# Mutating a minibinder against a phospholipid transport protein from Chitinivorax

The target was the phospholipid transport system transporter-binding protein from Chitinivorax, possibly a single domain of it: MRISLSGNLTYREAAKVLEQVTEQLTTPETVLDMQAVGDVDSSVIALLLAWMRRANERSIILRCERAPDNVLSLAALYGTESLLPLTGRHE

The starting design was an 87-residue minibinder: MSEEEAKKKLEEAKAIVKKAAKRFKEVKKSGKSSKEEKREAKKELREAWLDFVLAFILYAQRVDPSEEYFEDFERALRGMRKLLRSY

The two are predicted to dock like this:
């Protein structure tokens, strides 16, 4: 299953995106495609961690593809690179 | 969920963070605590912080929080960051 994230992932938008994606975590293998993601703040790390936790509870393999550089930078800042299976836009 | 229910869950999550933080501090200062006990206490605090941040995000959906409240949120994120950087 493939879920396309788009728009801004900032704290004002975060609750809607959190609920929408969490409801879709229902298949054994799910990919979050982040190519269309715009602005982000630190809430994106909380969202990703919450989705990883939900996926683990349900034995779902969750991967993130085409994450923008600002998301990769925040993951590094939080020291969460080993917890978040992120792949950048550069393959 | 109503605004009041979301606020209650946020306060409950905050209380759990405070309890887990106190436990983790006690385990860290004890000369008798095992490496595994320290790891488990830290994990519990990390999970409580994540639950608190998520409860805040859900509460913000129902209200237009004041700037002061946003500052509390940013402090929570900084606390979570410290816990995530070490396991």
């Amino acid at each position: 299953m493939r879920i396309s994230l788009s728009g801004n992932l900032t704290y004002r938008e975060a609750a809607k995106v959190l609920e929408q994606v969490t409801e879709q975590l229902t298949t054994p293998e799910t990919v979050l495609d982040m190519q269309a993601v715009g602005d982000v703040d630190s809430s994106v790390i909380a969202l990703l961690l919450a989705w990883m936790r939900r996926a683990n509870e349900r034995s779902i393999i969750l991967r993130c593809e085409r994450a923008p550089d600002n998301v990769l930078s925040l993951a590094a800042l939080y020291g969460t690179e080993s917890l978040l299976p992120l792949t950048g836009r550069h393959e | 969920m109503s605004e009041e229910e979301a606020k209650k869950k946020l306060e409950e999550a905050k209380a759990i963070v405070k309890k887990a933080a106190k436990r983790f501090k006690e385990v860290k200062k004890s000369g008798k605590s095992s490496k595994e006990e320290k790891r488990e206490a830290k994990k519990e605090l990390r999970e409580a912080w994540l639950d608190f941040v998520l409860a805040f995000i859900l509460y913000a959906q129902r209200v237009d929080p004041s700037e002061e409240y946003f500052e509390d949120f940013e402090r929570a994120l900084r606390g979570m960051r410290k816990l995530l950087r070490s396991y």

The site was mostly helical. The target offered a nonpolar surface that included A14, A15, L18, I45, A46, L49, A50, L77 and Y78, along with polar S42 and R53 and the loop residues Y11, R12 and D41. The binder met it with its second and third helices.

All structures and outcomes here were computed, and none was measured. Each round's mutations were made in the binder and compared with the baseline, the best design up to that point.

Round 1. F70G removed a ring in the third helix that lay against target Y11. The mutation was predicted to have a neutral influence on binding, and the baseline stayed. Glycine made no lasting contact, so the starting pose apparently depended little on that ring.

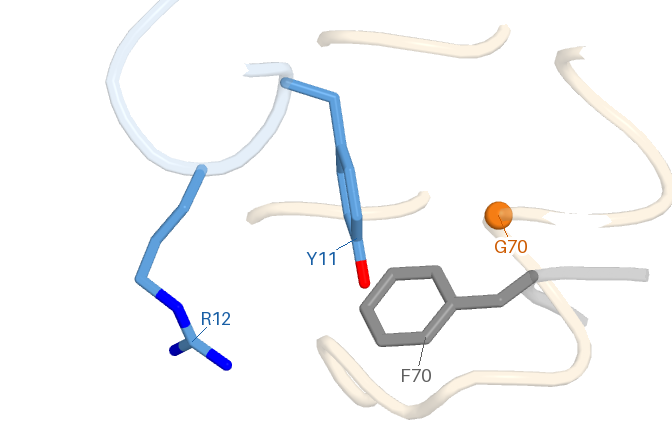
F70G beside target Y11 and R12, with the old side chain in gray, the new one in orange and target residues in blue. Only one of the repeated predictions is pictured each time, with dashes for its possible hydrogen bonds; only those that persist from model to model count as bonds in the text.

Round 2. R46Q replaced a second-helix arginine that had no regular partner on the target. The variant was predicted to bind much more strongly and became the baseline. Q46 hydrogen-bonded to the backbone of target L77 and packed against target Y78. The pose shifted: binder W49 gained a hydrogen bond to target S42, and binder L50 moved from target L49 to I45 and Y78. The salt bridges from binder E47 and D51 to target R53 were lost. A shorter, neutral amide probably let the helix settle into a fit worth more than those charge pairs.

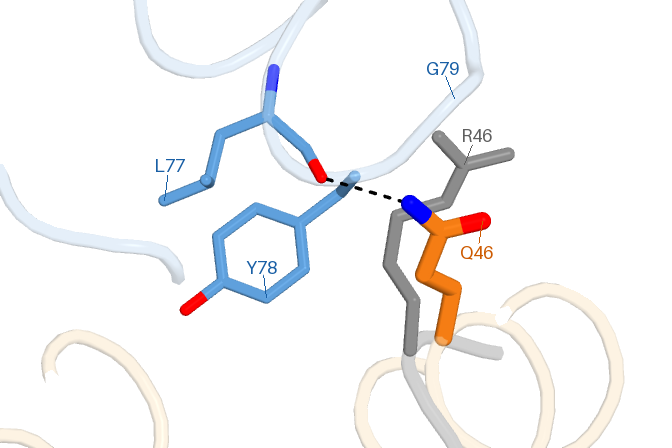
R46Q with target L77, Y78 and G79, the old binder laid onto the new pose.

Round 3. F70Q put an amide in place of the ring, which now rested on target Y11 and R12. With this mutation, predicted binding went down sharply, and it was dropped. Q70 only grazed target Y11. The pose moved again, restoring binder D51's salt bridge to target R53 but breaking the Q46 contacts and the W49 hydrogen bond. The ring may have helped hold the new pose, a role it did not have when glycine was tried.

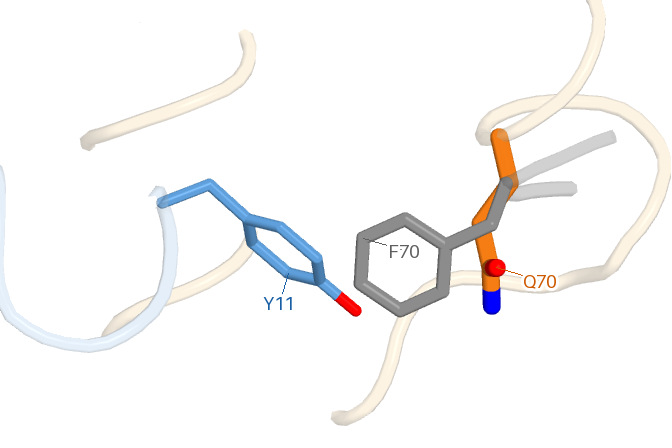
F70Q with target Y11, the old binder laid onto the new pose.

Round 4. L54Q changed a second-helix leucine that sat on target A50. In the model it strongly disfavored binding and was discarded. No reliable pose emerged, so there were no new contacts to read. A target alanine offers an amide no side-chain partner, and burying glutamine there was plausibly costly.

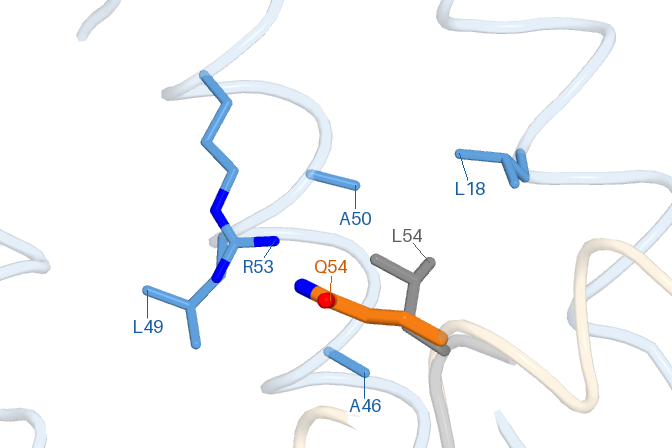
L54Q near target L18, A46, A50 and R53, the variant laid onto the earlier design's pose.

Round 5. W49F trimmed a second-helix tryptophan that hydrogen-bonded to target S42 and packed on target Y78. This variant was expected to bind more strongly and became the baseline. F49 gave up the hydrogen bond but stayed on target Y78, while binder R81 gained packing against target L74 and L77. The smaller ring may have let the third helix seat more closely.

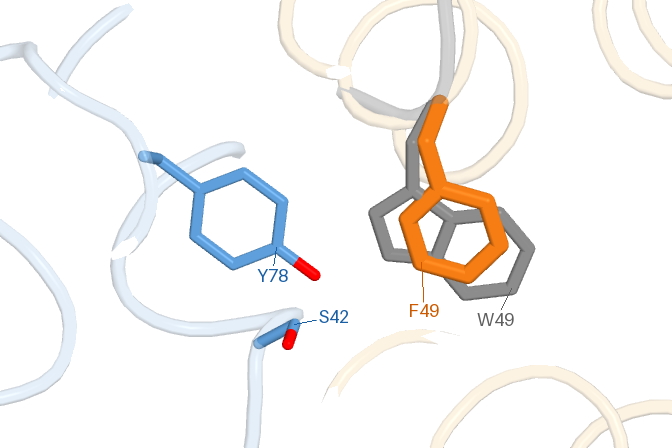
W49F with target S42 and Y78.

Round 6. L50W+V53S+Q61Y changed the second helix along its length. L50 had packed on target I45 and Y78, V53 on target S43 and A46, and Q61 on target A15, whose backbone it also hydrogen-bonded. Computed binding fell steeply, and the set was dropped. The model could not place the binder with confidence. Crowding at 50, lost nonpolar packing at 53 and the loss of the amide at 61 were all possible causes.

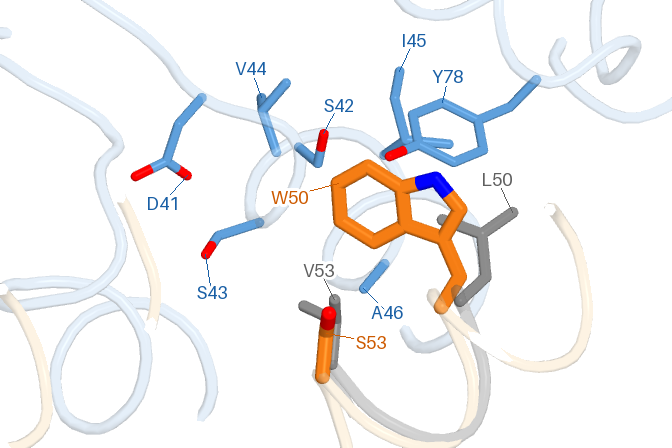
L50W and V53S near target S42, S43, I45, A46 and Y78, the variant laid onto the earlier design's pose.

Round 7. L54Q+F70Q+E74K replaced the leucine on target A50, the ring on target Y11 and R12, and a third-helix glutamate that packed against and hydrogen-bonded to target Y11. The combination was predicted to disfavor binding heavily and was not kept. All the new side chains made only glancing contact. The pose shifted, gaining salt bridges to target R53 and R12 but pulling binder Q46 and F49 off target Y78. Both glutamines had already fared badly alone, so the lysine's share could not be judged.

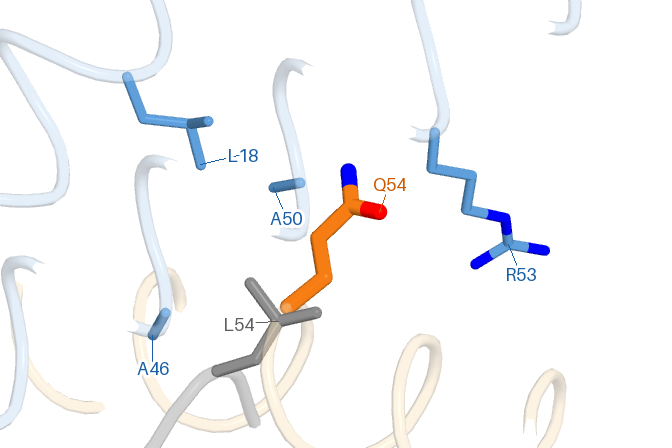
L54Q with target L18, A46, A50 and R53.

Round 8. L54Y+Y69E+E71K put an aromatic ring in place of the leucine on target A50 and changed two third-helix residues that had no steady hold on the target. The variant probably bound more strongly, by the model's estimate, and all three mutations entered the baseline. Y54 still packed on target A50, E69 and K71 stayed out of contact, and binder E74 lost its hydrogen bond to target Y11. Tyrosine may have covered the nonpolar patch better, but the other two could have acted through charge or helix stability.

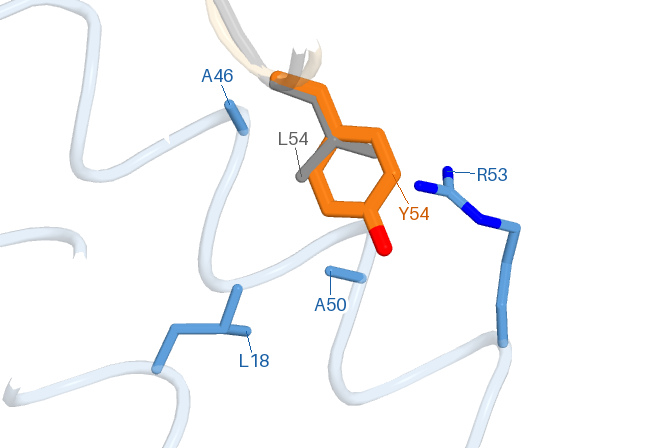
L54Y with target L18, A46, A50 and R53.

Round 9. F70Q was tried on the new baseline, where the ring still lay on target Y11 and R12. Predicted binding dropped a long way, and phenylalanine stayed. This time Q70 hydrogen-bonded to both residues and packed on the tyrosine. However, binder I57 left target L18, binder L77 left target Y11, and binder E67 lost its salt bridge to target R12. The new bonds, and some added packing from binder Y54 and F56, apparently did not repay those losses.

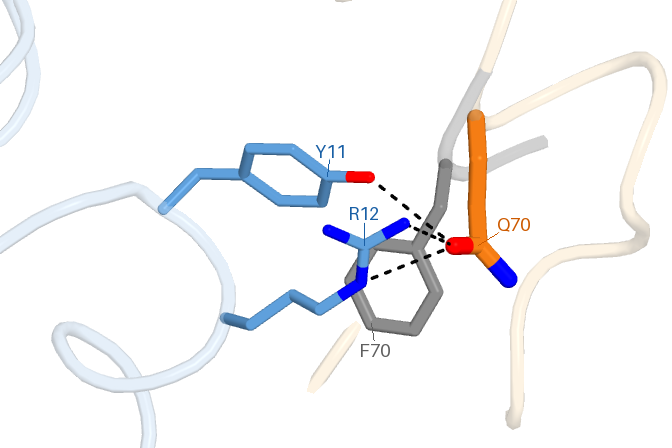
F70Q with target Y11 and R12.

Round 10. Q61W+F70M+E74L altered the glutamine on target A15, the ring on target Y11 and R12, and the glutamate against target Y11. Together they strongly disfavored binding in the prediction and were discarded. W61 packed on target A15 and E19, trading the backbone hydrogen bond for one to E19, while M70 and L74 kept their predecessors' partners. The contacts did not explain so large a loss.

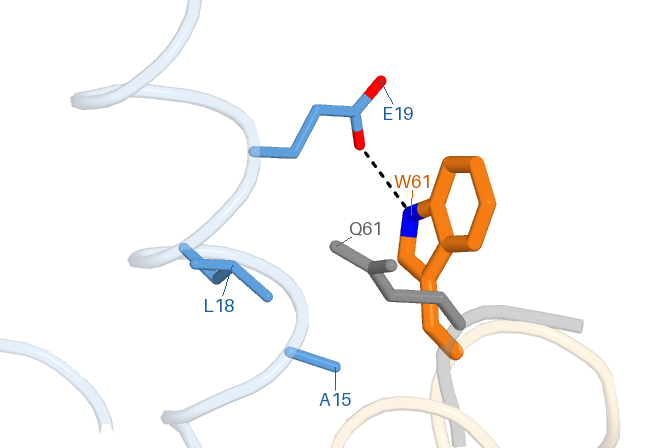
Q61W with target A15, L18 and E19.

Round 11. K18H changed a first-helix lysine with no sustained target contact. The variant was predicted to bind far less strongly and was dropped. It yielded no trustworthy pose. An indirect effect on the binder's fold was conceivable, since histidine is a poorer helix former, but the interface offered no explanation.

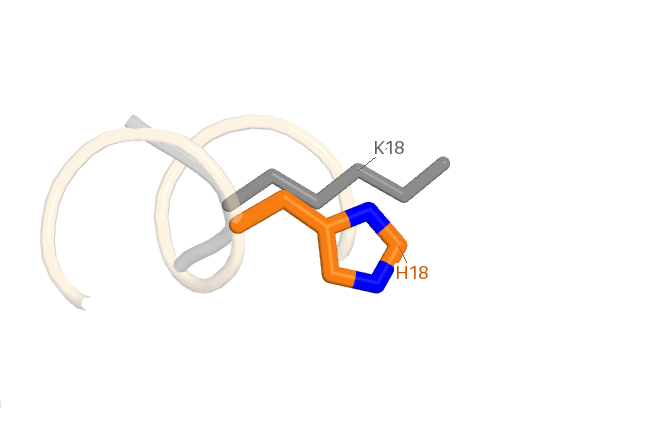
K18H, with no target residue close enough to draw, the variant laid onto the earlier design's pose.

Round 12. L50K+E74D+L84K shortened the glutamate on target Y11 and charged two leucines, L50 on target I45 and Y78 and third-helix L84 on target L77 and Y78. With these applied, expected binding went down greatly, and the baseline stood. No dependable pose was found. Placing lysines on the nonpolar patch around target Y78 was the likeliest problem, though no mutation was tested separately.

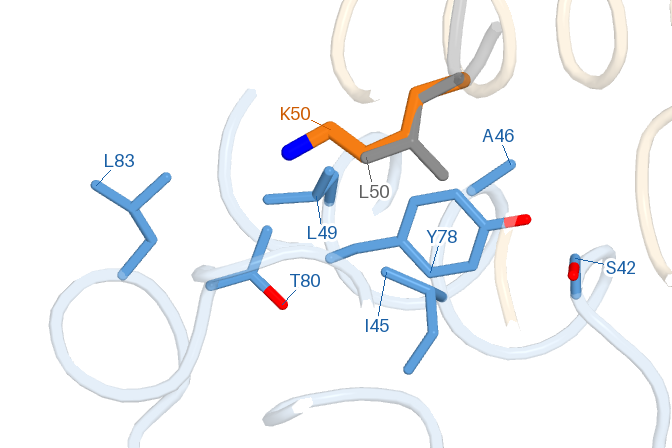
L50K near target I45, A46, L49 and Y78, the variant laid onto the earlier design's pose.

Round 13. F70Q+L77E+R81K reworked the third helix. F70 had packed on target Y11 and R12, binder L77 on target Y11 and D41, and R81 on target L77. The set was predicted to favor binding and became the baseline. Q70 hydrogen-bonded to target Y11 and R12, and K81 lay on target L74 and L77. E77 hydrogen-bonded to both the side chain and backbone of target S42, despite the nearby negative charge of target D41. Binder E74 also regained its bond to target Y11. Since F70Q alone had done badly on the same baseline, L77E, R81K or both made the difference, perhaps by anchoring the helix at target S42.

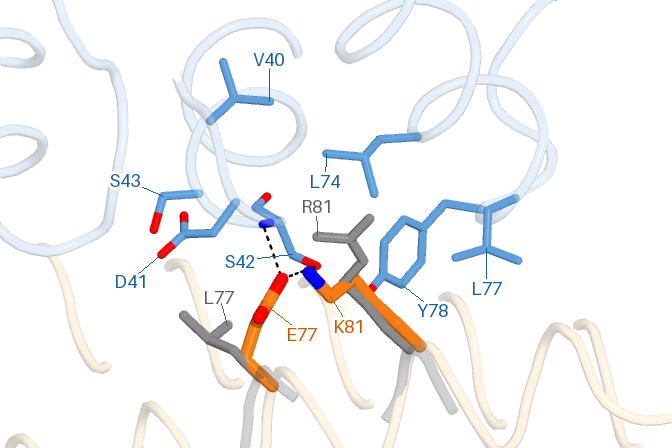
L77E and R81K with target D41, S42, L74, L77 and Y78.

Round 14. E74Q neutralized a glutamate that now packed against and hydrogen-bonded to target Y11 and formed a salt bridge with target R12. The variant was expected to bind about as strongly, and the baseline was unchanged. Q74 kept only the packing. The polar links evidently added little, perhaps because water competed well for them.

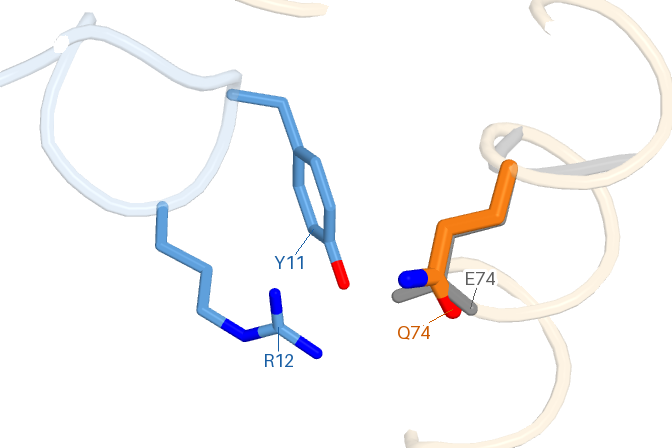
E74Q with target Y11 and R12.

Round 15. E77Y replaced the glutamate that sat beside target D41 and hydrogen-bonded to target S42. Modelled binding went down, so the glutamate was retained. Y77 packed on both residues and removed the like-charge pairing, but made neither hydrogen bond. Those bonds seemed to be worth more than the repulsion cost.

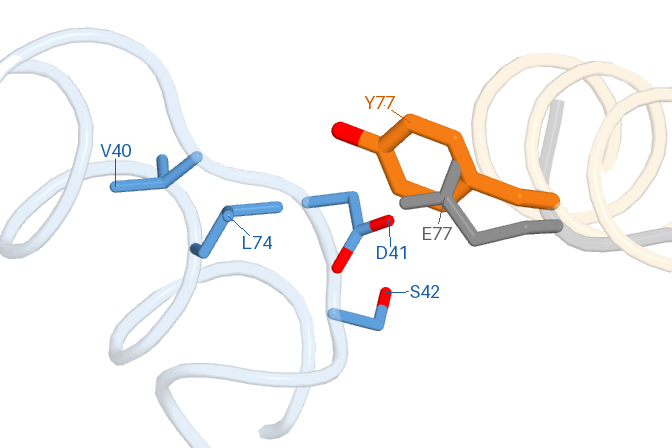
E77Y with target V40, D41, S42 and L74.

Round 16. E74L+E77G+L84I removed the glutamates facing target Y11 and R12 and target D41 and S42, and reshaped the leucine on target L77 and Y78. The combination was predicted to disfavor binding severely and was dropped. Binder L74 kept only packing on target Y11, G77 lost contact, and I84 reached target L77 but not Y78. Binder M80 moved onto target Y78, while I57 left target L18. Losing the bonds to target S42 probably contributed, and glycine may also have loosened the helix.

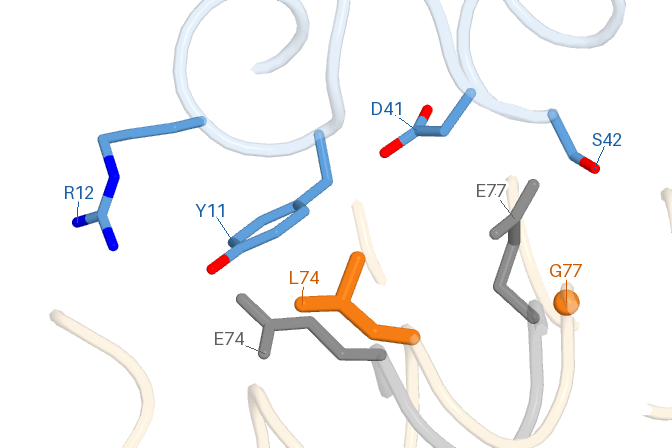
E74L and E77G with target Y11, R12, D41 and S42.

Round 17. L58K+E77D+L84F changed a second-helix leucine that just brushed target L18, the glutamate bonded to target S42, and the leucine on target L77 and Y78. The variant was computed to bind roughly as strongly and was not adopted. K58 remained marginal, D77 preserved the hydrogen bonds to target S42, and F84 packed as leucine had. The main interactions survived, which probably explained the tolerance.

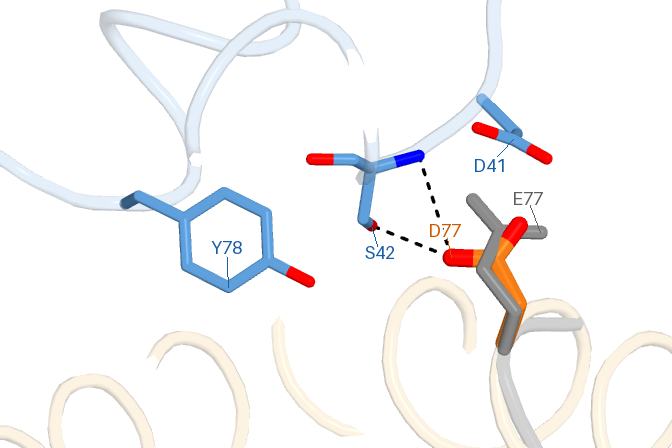
E77D with target D41, S42 and Y78.

Round 18. Y54L+Q70E+E77Q restored leucine in place of the tyrosine on target A50, charged the glutamine bonded to target Y11 and R12, and neutralized the glutamate at target S42. Predicted binding went down, and the baseline held. E70 formed a salt bridge with target R12, and Q77 hydrogen-bonded to target D41 and S42. But L54 made only fleeting contacts, binder I57 lost target L18 and L47, and binder E74 lost its bond to target Y11. Weaker second-helix packing may have outweighed the attractive polar contacts, though no single mutation could be blamed.

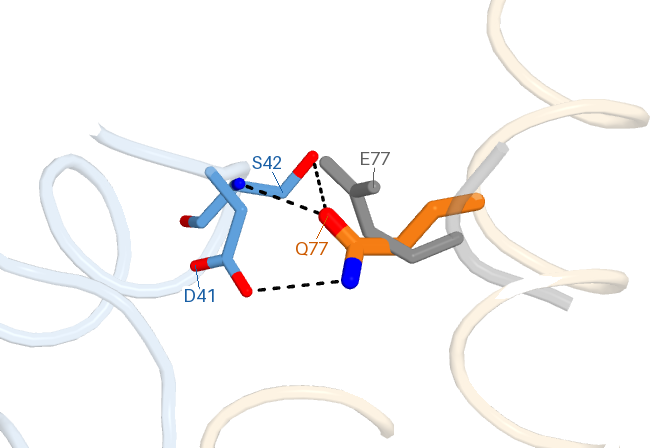
E77Q with target D41 and S42.

The best design overall came from round 13 and carried R46Q+W49F+L54Y+Y69E+F70Q+E71K+L77E+R81K. It had a confidently modelled interface and was predicted to bind far better than the start.

Its sequence was: MSEEEAKKKLEEAKAIVKKAAKRFKEVKKSGKSSKEEKREAKKELQEAFLDFVYAFILYAQRVDPSEEEQKDFERAERGMKKLLRSY

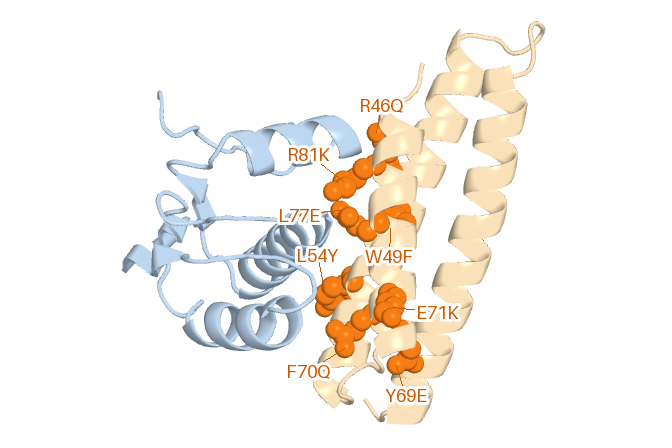
The final complex, with the target in pale blue, the binder in pale orange and side chains that differ from the start as orange spheres.

For this target, the predictions favored a largely nonpolar second helix: phenylalanine at binder position 49 and leucine at 50 against target Y78, valine at 53 over target A46, tyrosine or leucine at 54 on target A50, and isoleucine at 57 reaching target L18. Glutamines at 46 and 61 flanked that strip and bonded to the target backbone, with the one at 46 giving the clearest single gain.

On the third helix, they favored a hydrogen-bond acceptor at 77 for target S42, with glutamate in the best design and aspartate tolerated. Binder K81 and a leucine or phenylalanine at 84 covered target L77. Target Y11 took packing from binder F56 and F73 and from glutamate or glutamine at 74. In the shifted pose, glutamine at 70 was favored only in company with E77 and K81.

The predictions argued against glutamine at 54, tyrosine at 77 and histidine at 18 and, less certainly, against lysine or tryptophan at 50 and lysine at 84. They gave no reason to seek salt bridges to target R12 or R53 at the expense of packing on target Y78 and L18.